Engineer: A helical methionine sits in the middle of this site, with both helices of a 63-residue minibinder against it. The target is an ATP-binding protein, or one domain of it: MTDILASRSYRGLATESAVDAVHNELDSLWGELPLVQDMDQMTFTTAVIESTSNIVKHAEPAGEDPLEISVDLEVRPSQLRARLSAYHAKPPYGSMEPRTPDQDAESGRGLALIQALVTTVTFERQDATNTWVLSRTSQD

The starting binder is: LKNKIGNPQFLEKGISEDEVIDVMHKWAMEAVRRAEEKGDLKEAEELRKAWKKIKKEIKEIFA

Folding the sequences together gives this model.
Amino acid sequence: MTDILASRSYRGLATESAVDAVHNELDSLWGELPLVQDMDQMTFTTAVIESTSNIVKHAEPAGEDPLEISVDLEVRPSQLRARLSAYHAKPPYGSMEPRTPDQDAESGRGLALIQALVTTVTFERQDATNTWVLSRTSQD
Amino acid sequence: LKNKIGNPQFLEKGISEDEVIDVMHKWAMEAVRRAEEKGDLKEAEELRKAWKKIKKEIKEIFA
């Protein structure tokens, strides 16, 4: 009984157009699933959009290929999940850098705020791709 | 999704009320702006009402 109730995907250049497009995908998702409570909709939407905006504003190209971003959204009965990938990017620093407590000058509190809006945030880097998975889950 | 998927973890993460409200307000108003640009004034008003309710709930969490 862990079927996906709805999903959305976006892939494009890491520009402000991507931020708008991801916001549109979230709005569409909530229109399909009106039973998701407003607090869950708004906190998850904020986490995803703020993360997307931070990537667009701060990610640096690793080489000659342009920065691209993908965002995959899934809703399950007890889970909201977003996978954000930045392609052709240098390792993150500042707002989206995986944290130690004594490193924060450029963070702008971005990832700490994201972590407050969701249940878990995980990060993985492979080659020139940075991937964050944001998950809000209910407590059974 | 009968109930909340999970409670917000604002207090457990050490994030202030103002920080939460500021970021959520930013994107709530962006959603209102997009609805207004599409001419969907009913949706824009519903989004404003939803944000007002959520803001009150956030303040109660921090009270």

Analyst: That is target Met42. All structures and binding effects here are computed, and none is measured.

Engineer: What does L1V do to binding?

Analyst: Nothing notable; predicted binding holds steady. Binder Leu1, at the tip of the opening loop, rests on target Val36 and Pro77. The shorter valine makes no steady contact, so those contacts seem dispensable. The start remains the baseline.

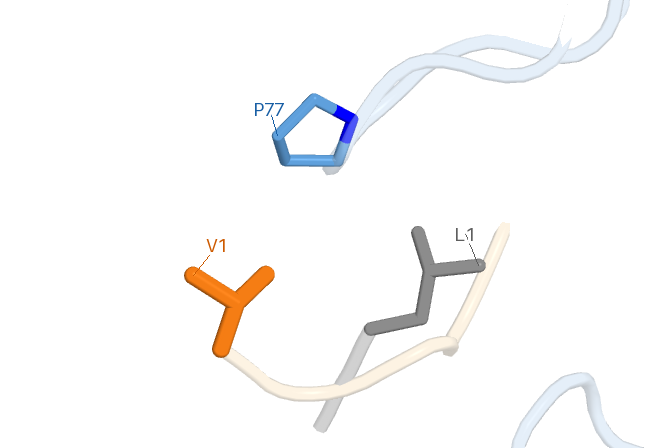
L1V near target Pro77, old binder overlaid on the new pose, with the old side chain gray, the new orange and target residues blue. These views use one predicted model apiece and draw its polar contacts as dashes; the text follows the consensus of the predictions, so the two can differ.

Engineer: Tighter or looser binding after V20L/W27Y?

Analyst: Neither, by prediction, so the baseline stays. In the binder's first helix, Leu20 only grazes the target, as valine did. Tyr27 keeps tryptophan's hydrogen bond to target Glu50 and trades target Val19 and Ser53 for His23 as the pose shifts.

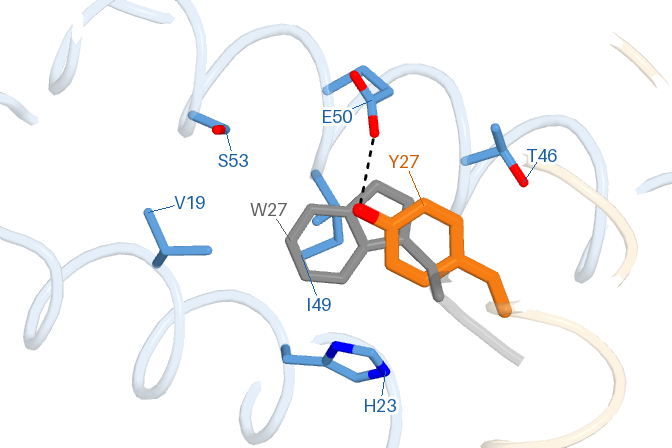
W27Y among target Val19, His23, Thr46, Ile49, Glu50 and Ser53.

Engineer: Is the E57M variant a stronger binder than the baseline?

Analyst: No, it is predicted to be weaker. Either side chain, on the binder's second helix, lies against target Met39. The pose shifts and binder Ile5 loses its backbone hydrogen bond to target Asp40, but the local contacts don't explain the drop.

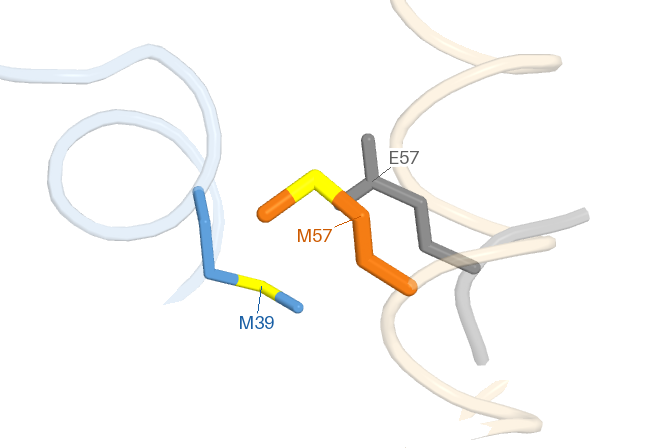
E57M beside target Met39.

Engineer: Would R34N hurt the binder's grip?

Analyst: Yes, it is expected to weaken binding greatly. Arg34, on the binder's first helix, hydrogen-bonds to target His23 and Asn24 and forms a salt bridge with Asp27. With asparagine, the binder cannot be placed reliably. Arginine's reach and charge probably anchor this end of the interface.

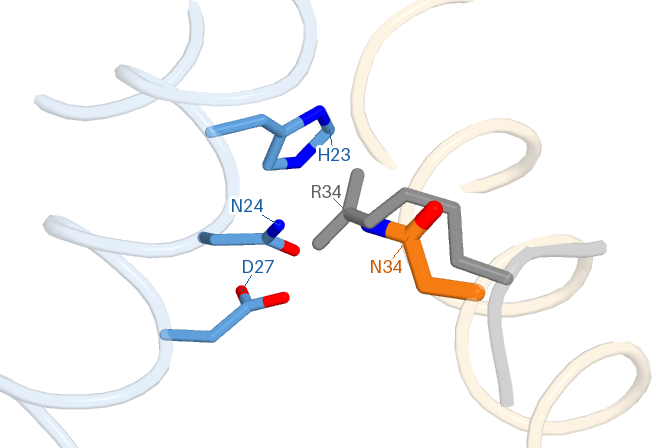
R34N overlaid on the earlier pose, with target His23, Asn24 and Asp27.

Engineer: What does K13I do to binding?

Analyst: It weakens predicted binding. Lys13, in the binder's loop, lies against target Gln115 and Ala116. Isoleucine finds no lasting partner and the binder sits differently, suggesting that a branched, nonpolar side chain suits this edge poorly.

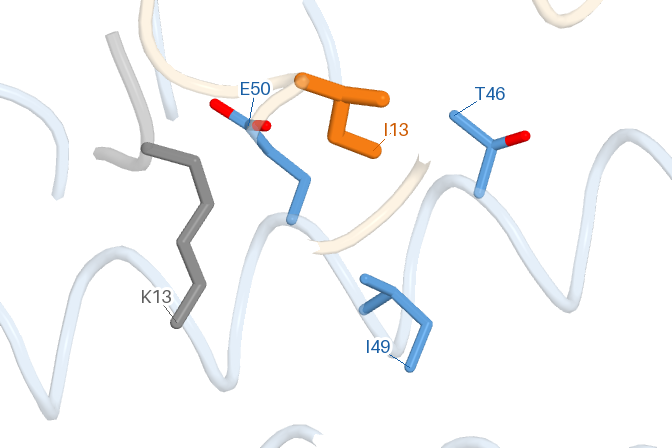
K13I with target Thr46, Ile49 and Glu50, old binder overlaid on the new pose.

Engineer: Tighter or looser after L1Y?

Analyst: Neither, really, in the model. Tyrosine keeps target Val36 and exchanges Pro77 for target Leu5 and Leu35, apparently an even trade. The start is still the baseline.

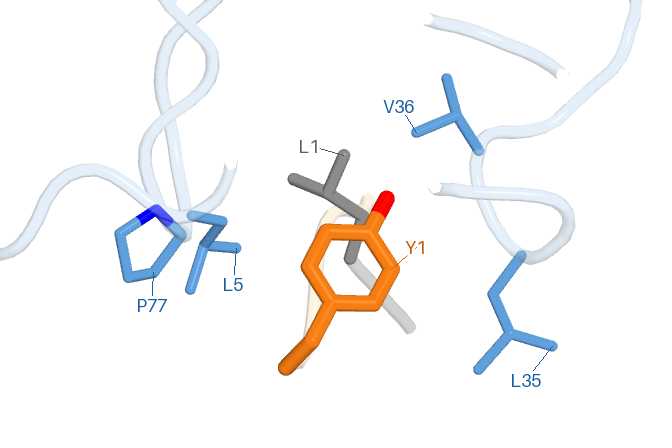
L1Y with target Leu5, Leu35, Val36 and Pro77, old binder overlaid on the new pose.

Engineer: Is the W27T variant stronger than the baseline?

Analyst: Yes, it is predicted to be stronger and becomes the baseline. Binder Trp27 spans target Val19, Thr46, Ile49 and Ser53 and hydrogen-bonds to Glu50. Threonine instead nestles against target Met42, Thr45 and Thr46, hydrogen-bonding to Thr46. Binder Ala28 reaches Met42 as binder Trp51 leaves it, and binder Arg34 adds a salt bridge to target Asp20. A small polar residue may let the helix seat better.

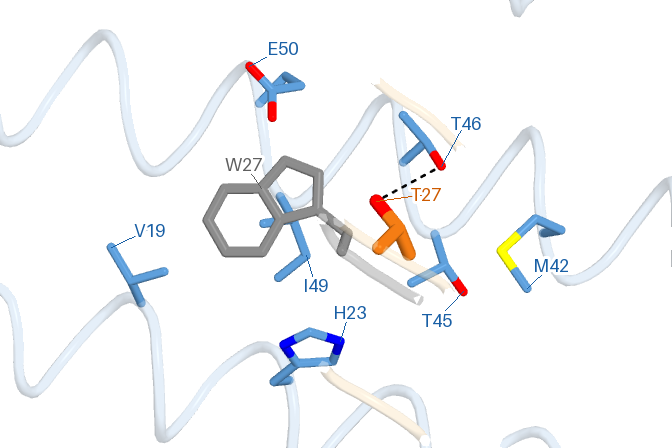
W27T among target Val19, Met42, Thr45, Thr46, Ile49 and Glu50.

Engineer: Would I5F hurt the grip?

Analyst: No, binding is expected to hold steady, and the baseline stays. In the binder's loop, phenylalanine covers much the same patch as isoleucine, adding target Ser78 and Gln79. Its backbone hydrogen bond goes to target Arg136 instead of Asp40.

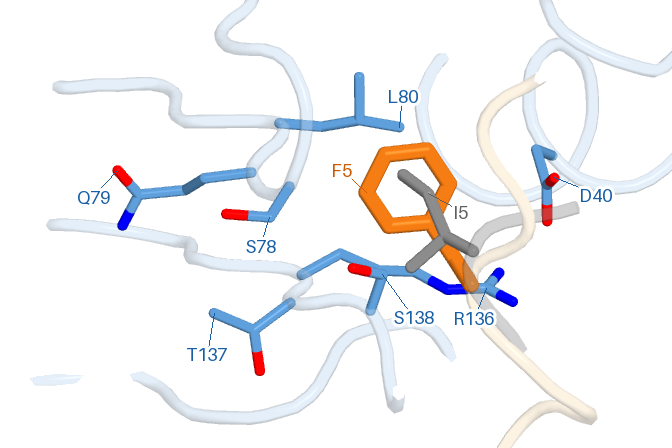
I5F among target Asp40, Ser78, Gln79, Leu80 and Arg136.

Engineer: What does T27L do to binding?

Analyst: It sharply weakens predicted binding. Leucine touches target Thr46 and Ile49 but gives up Met42, Thr45 and the hydrogen bond to Thr46. Binder Lys26 also loses its salt bridge to target Glu50. Size alone is an unlikely cause, since the larger tryptophan and tyrosine are tolerated; like threonine, both make a hydrogen bond that leucine's side chain cannot.

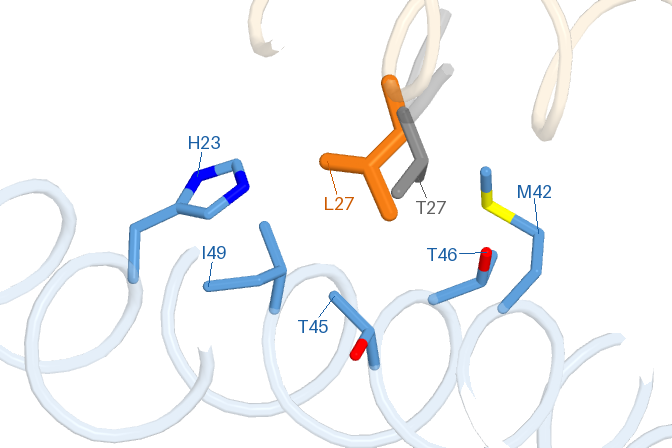
T27L among target His23, Met42, Thr45, Thr46 and Ile49.

Engineer: Tighter or looser after L1Q/I58M?

Analyst: Neither, as modelled, so neither is kept. Binder Gln1 lets go of the patch around target Val36, while Met58, on the binder's second helix, settles against target Met39, which isoleucine only brushes. The pose shifts, and the loop exchanges backbone hydrogen bonds.

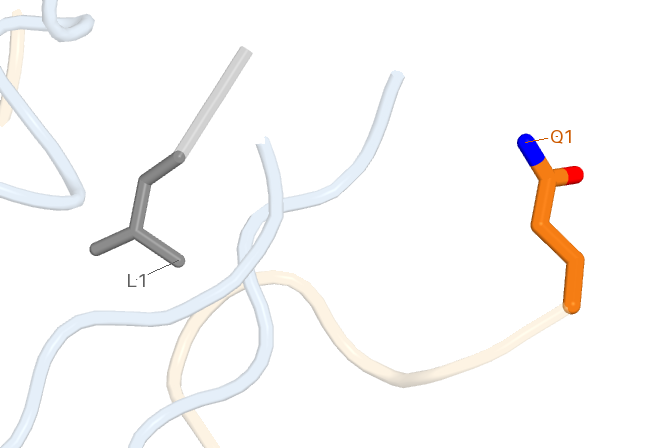
L1Q, old binder overlaid on the new pose, with no target residue close enough to draw.

Engineer: Is the I54V variant stronger than the baseline?

Analyst: Yes, stronger by prediction, and it is carried forward. Valine keeps isoleucine's contacts with target Asp38, Met39 and Met42. Being smaller, it may let the second helix approach: binder Ala50 now meets target Asp38, and binder Trp51 regains Met42, although binder Ile5 loses target Asp40.

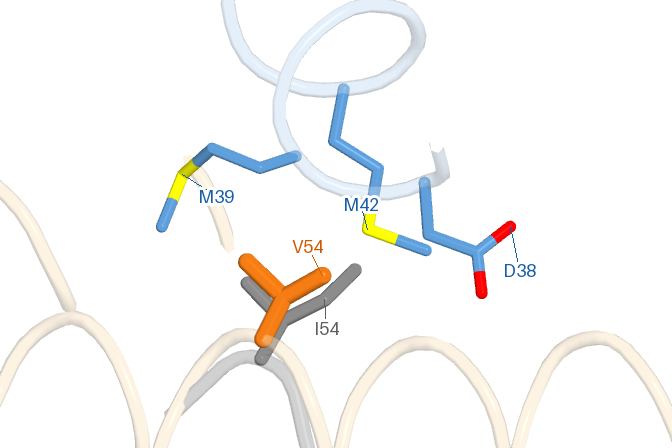
I54V against target Asp38, Met39 and Met42.

Engineer: Would A31R hurt the grip?

Analyst: No, it is predicted to improve it, and it joins the baseline. Ala31, on the binder's first helix, has no stable contact. Arginine hydrogen-bonds to target Gln41 and lies along Met42, plausibly using both its polar tip and its hydrocarbon stem. Binder Gly6 also gains a backbone hydrogen bond to target Arg136.

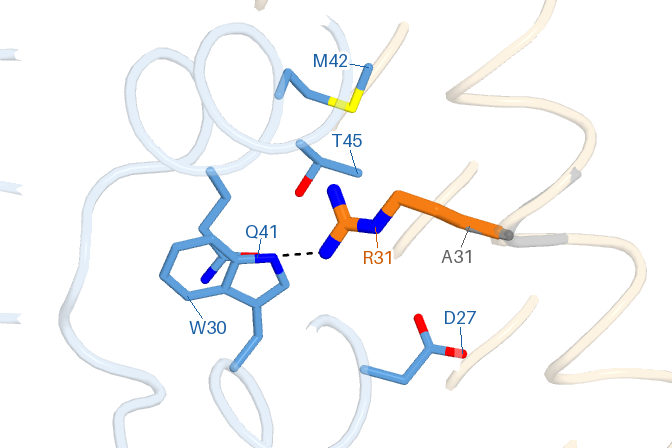
A31R among target Asp27, Trp30, Gln41, Met42 and Thr45.

Engineer: What does K13H/E19Q do to binding?

Analyst: Nothing notable is predicted, so the baseline stands. Binder His13 keeps lysine's contacts and hydrogen-bonds to the backbone of target Gln115. Binder Gln19, being neutral, loses glutamate's salt bridge to target Arg109. The effects may cancel, or both may be small.

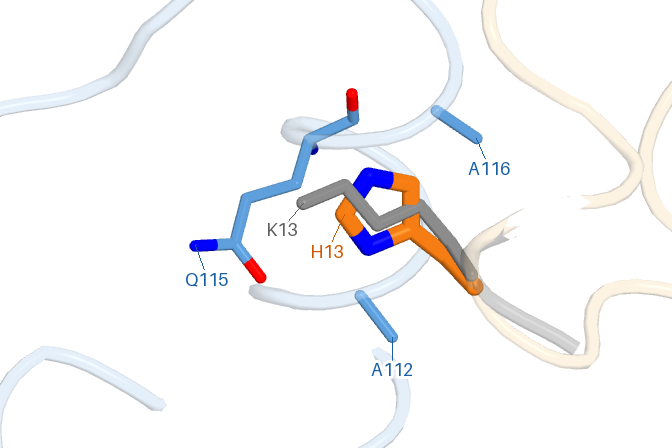
K13H beside target Ala112, Gln115 and Ala116.

Engineer: Tighter or looser with I5F on this baseline?

Analyst: Neither, in the prediction, and the baseline is unchanged. Binder Ile5 has no steady contact by now, whereas phenylalanine reaches target Asp40, Ser78, Gln79, Leu80 and Arg136. More contact need not mean stronger predicted binding.

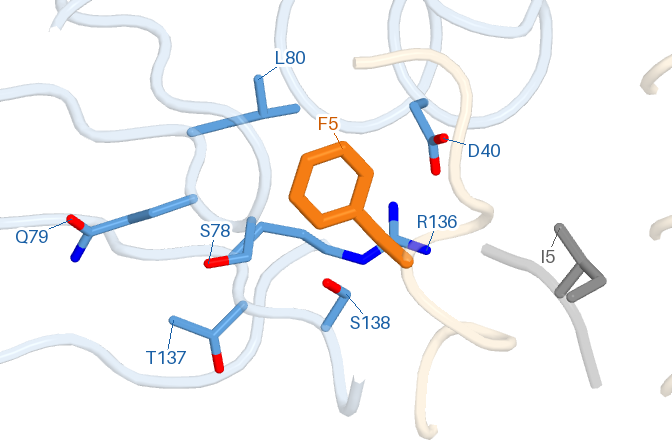
I5F with target Asp40, Ser78, Gln79, Leu80 and Arg136, old binder overlaid on the new pose.

Engineer: Is the I5F/I15A variant stronger than the baseline?

Analyst: Yes, it is computed to be stronger, and both substitutions are kept. Binder Phe5 spreads over target Val36, Asp40, Val75 and Ser78 through Leu80, with a backbone hydrogen bond to Arg136. Further along the loop, binder Ala15 largely withdraws from isoleucine's patch of target Ala112, Leu113 and Ala116. Since I5F alone changes little, I15A seems to matter, perhaps by letting the loop resettle, but whether it needs Phe5 is untested.

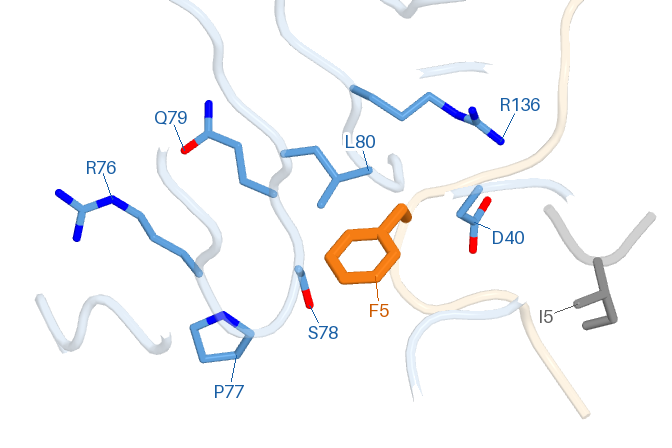
I5F with target Asp40, Arg76 through Leu80 and Arg136, old binder overlaid on the new pose.

Engineer: Would K2R hurt the grip?

Analyst: No, predicted binding holds steady, and the baseline stays. Binder Lys2 has no lasting contact and arginine only skims target Gln37, so this loop position seems peripheral.

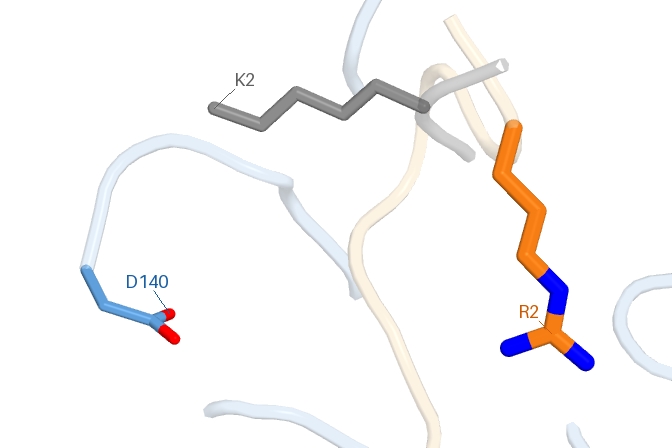
K2R near target Asp140.

Engineer: What does K13N/E57W do to binding?

Analyst: It weakens modelled binding. Binder Asn13 stays against target Gln115 and Ala116 but lacks lysine's hydrogen bonds to the backbone of Gln115 and Thr119, perhaps for want of reach. Binder Trp57 presses on target Met39 and Thr43, where glutamate hardly touches. Either substitution could be responsible.

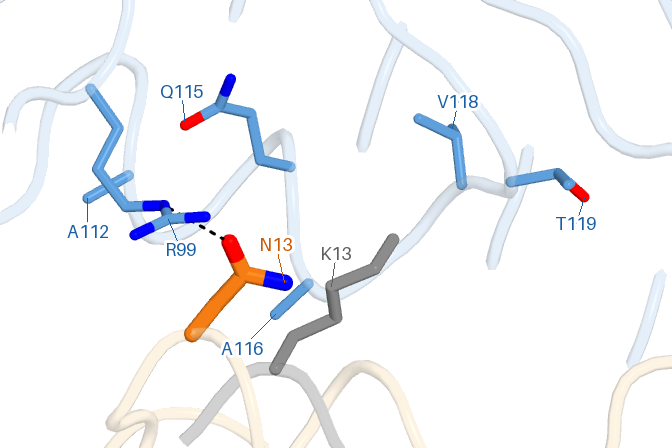
K13N among target Gln115, Ala116, Val118 and Thr119.

Engineer: Tighter or looser after I58L?

Analyst: Looser, by prediction. Leucine leans on target Met39 more than isoleucine does, while binder Phe5 loses target Val36 and its hydrogen bond to Arg136. Methionine here also meets Met39, with no net penalty alongside L1Q, so that contact alone doesn't explain the loss.

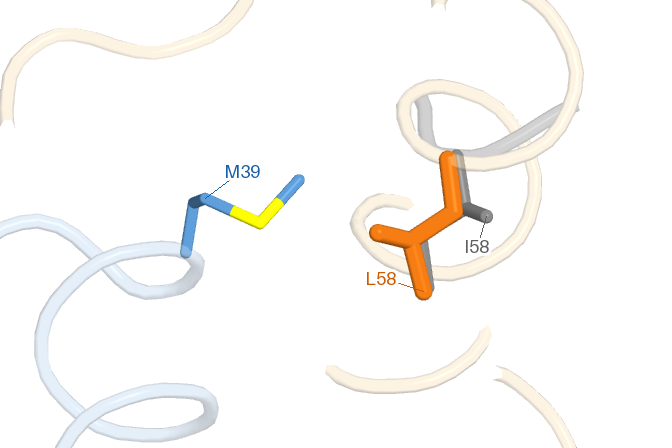
I58L beside target Met39.

Engineer: Which design comes out best?

Analyst: The one carrying I5F/I15A/W27T/A31R/I54V, predicted to bind far better than the start, with a confidently modelled interface: LKNKFGNPQFLEKGASEDEVIDVMHKTAMERVRRAEEKGDLKEAEELRKAWKKVKKEIKEIFA

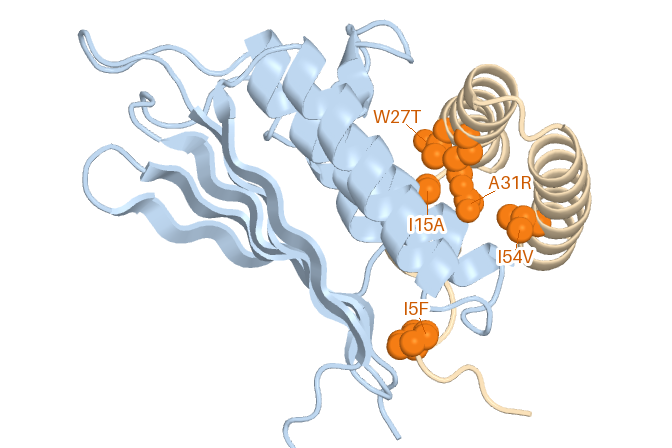
The final complex, target pale blue and binder pale orange, with side chains that differ from the start as orange spheres.

Engineer: What does this target want from a binder?

Analyst: On the binder's first helix, the predictions favor a small hydrogen-bonding residue at 27 facing target Thr46, arginine at 31 reaching target Gln41 and Met42, and arginine at 34 pairing with target Asp20 and Asp27. Binder Val23, Met24 and Ala28 supply nonpolar packing, and binder Lys26 pairs with target Glu50. On the second helix, they favor a compact valine at 54 over target Met39 and Met42. In the loop, they favor Phe5 together with Ala15, and a residue at 13 that can hydrogen-bond to the target backbone near Gln115. Binder positions 1 and 2 look tolerant.

The predictions argue against asparagine at 34, leucine at 27 and isoleucine at 13, and against methionine at 57 or leucine at 58 beside target Met39.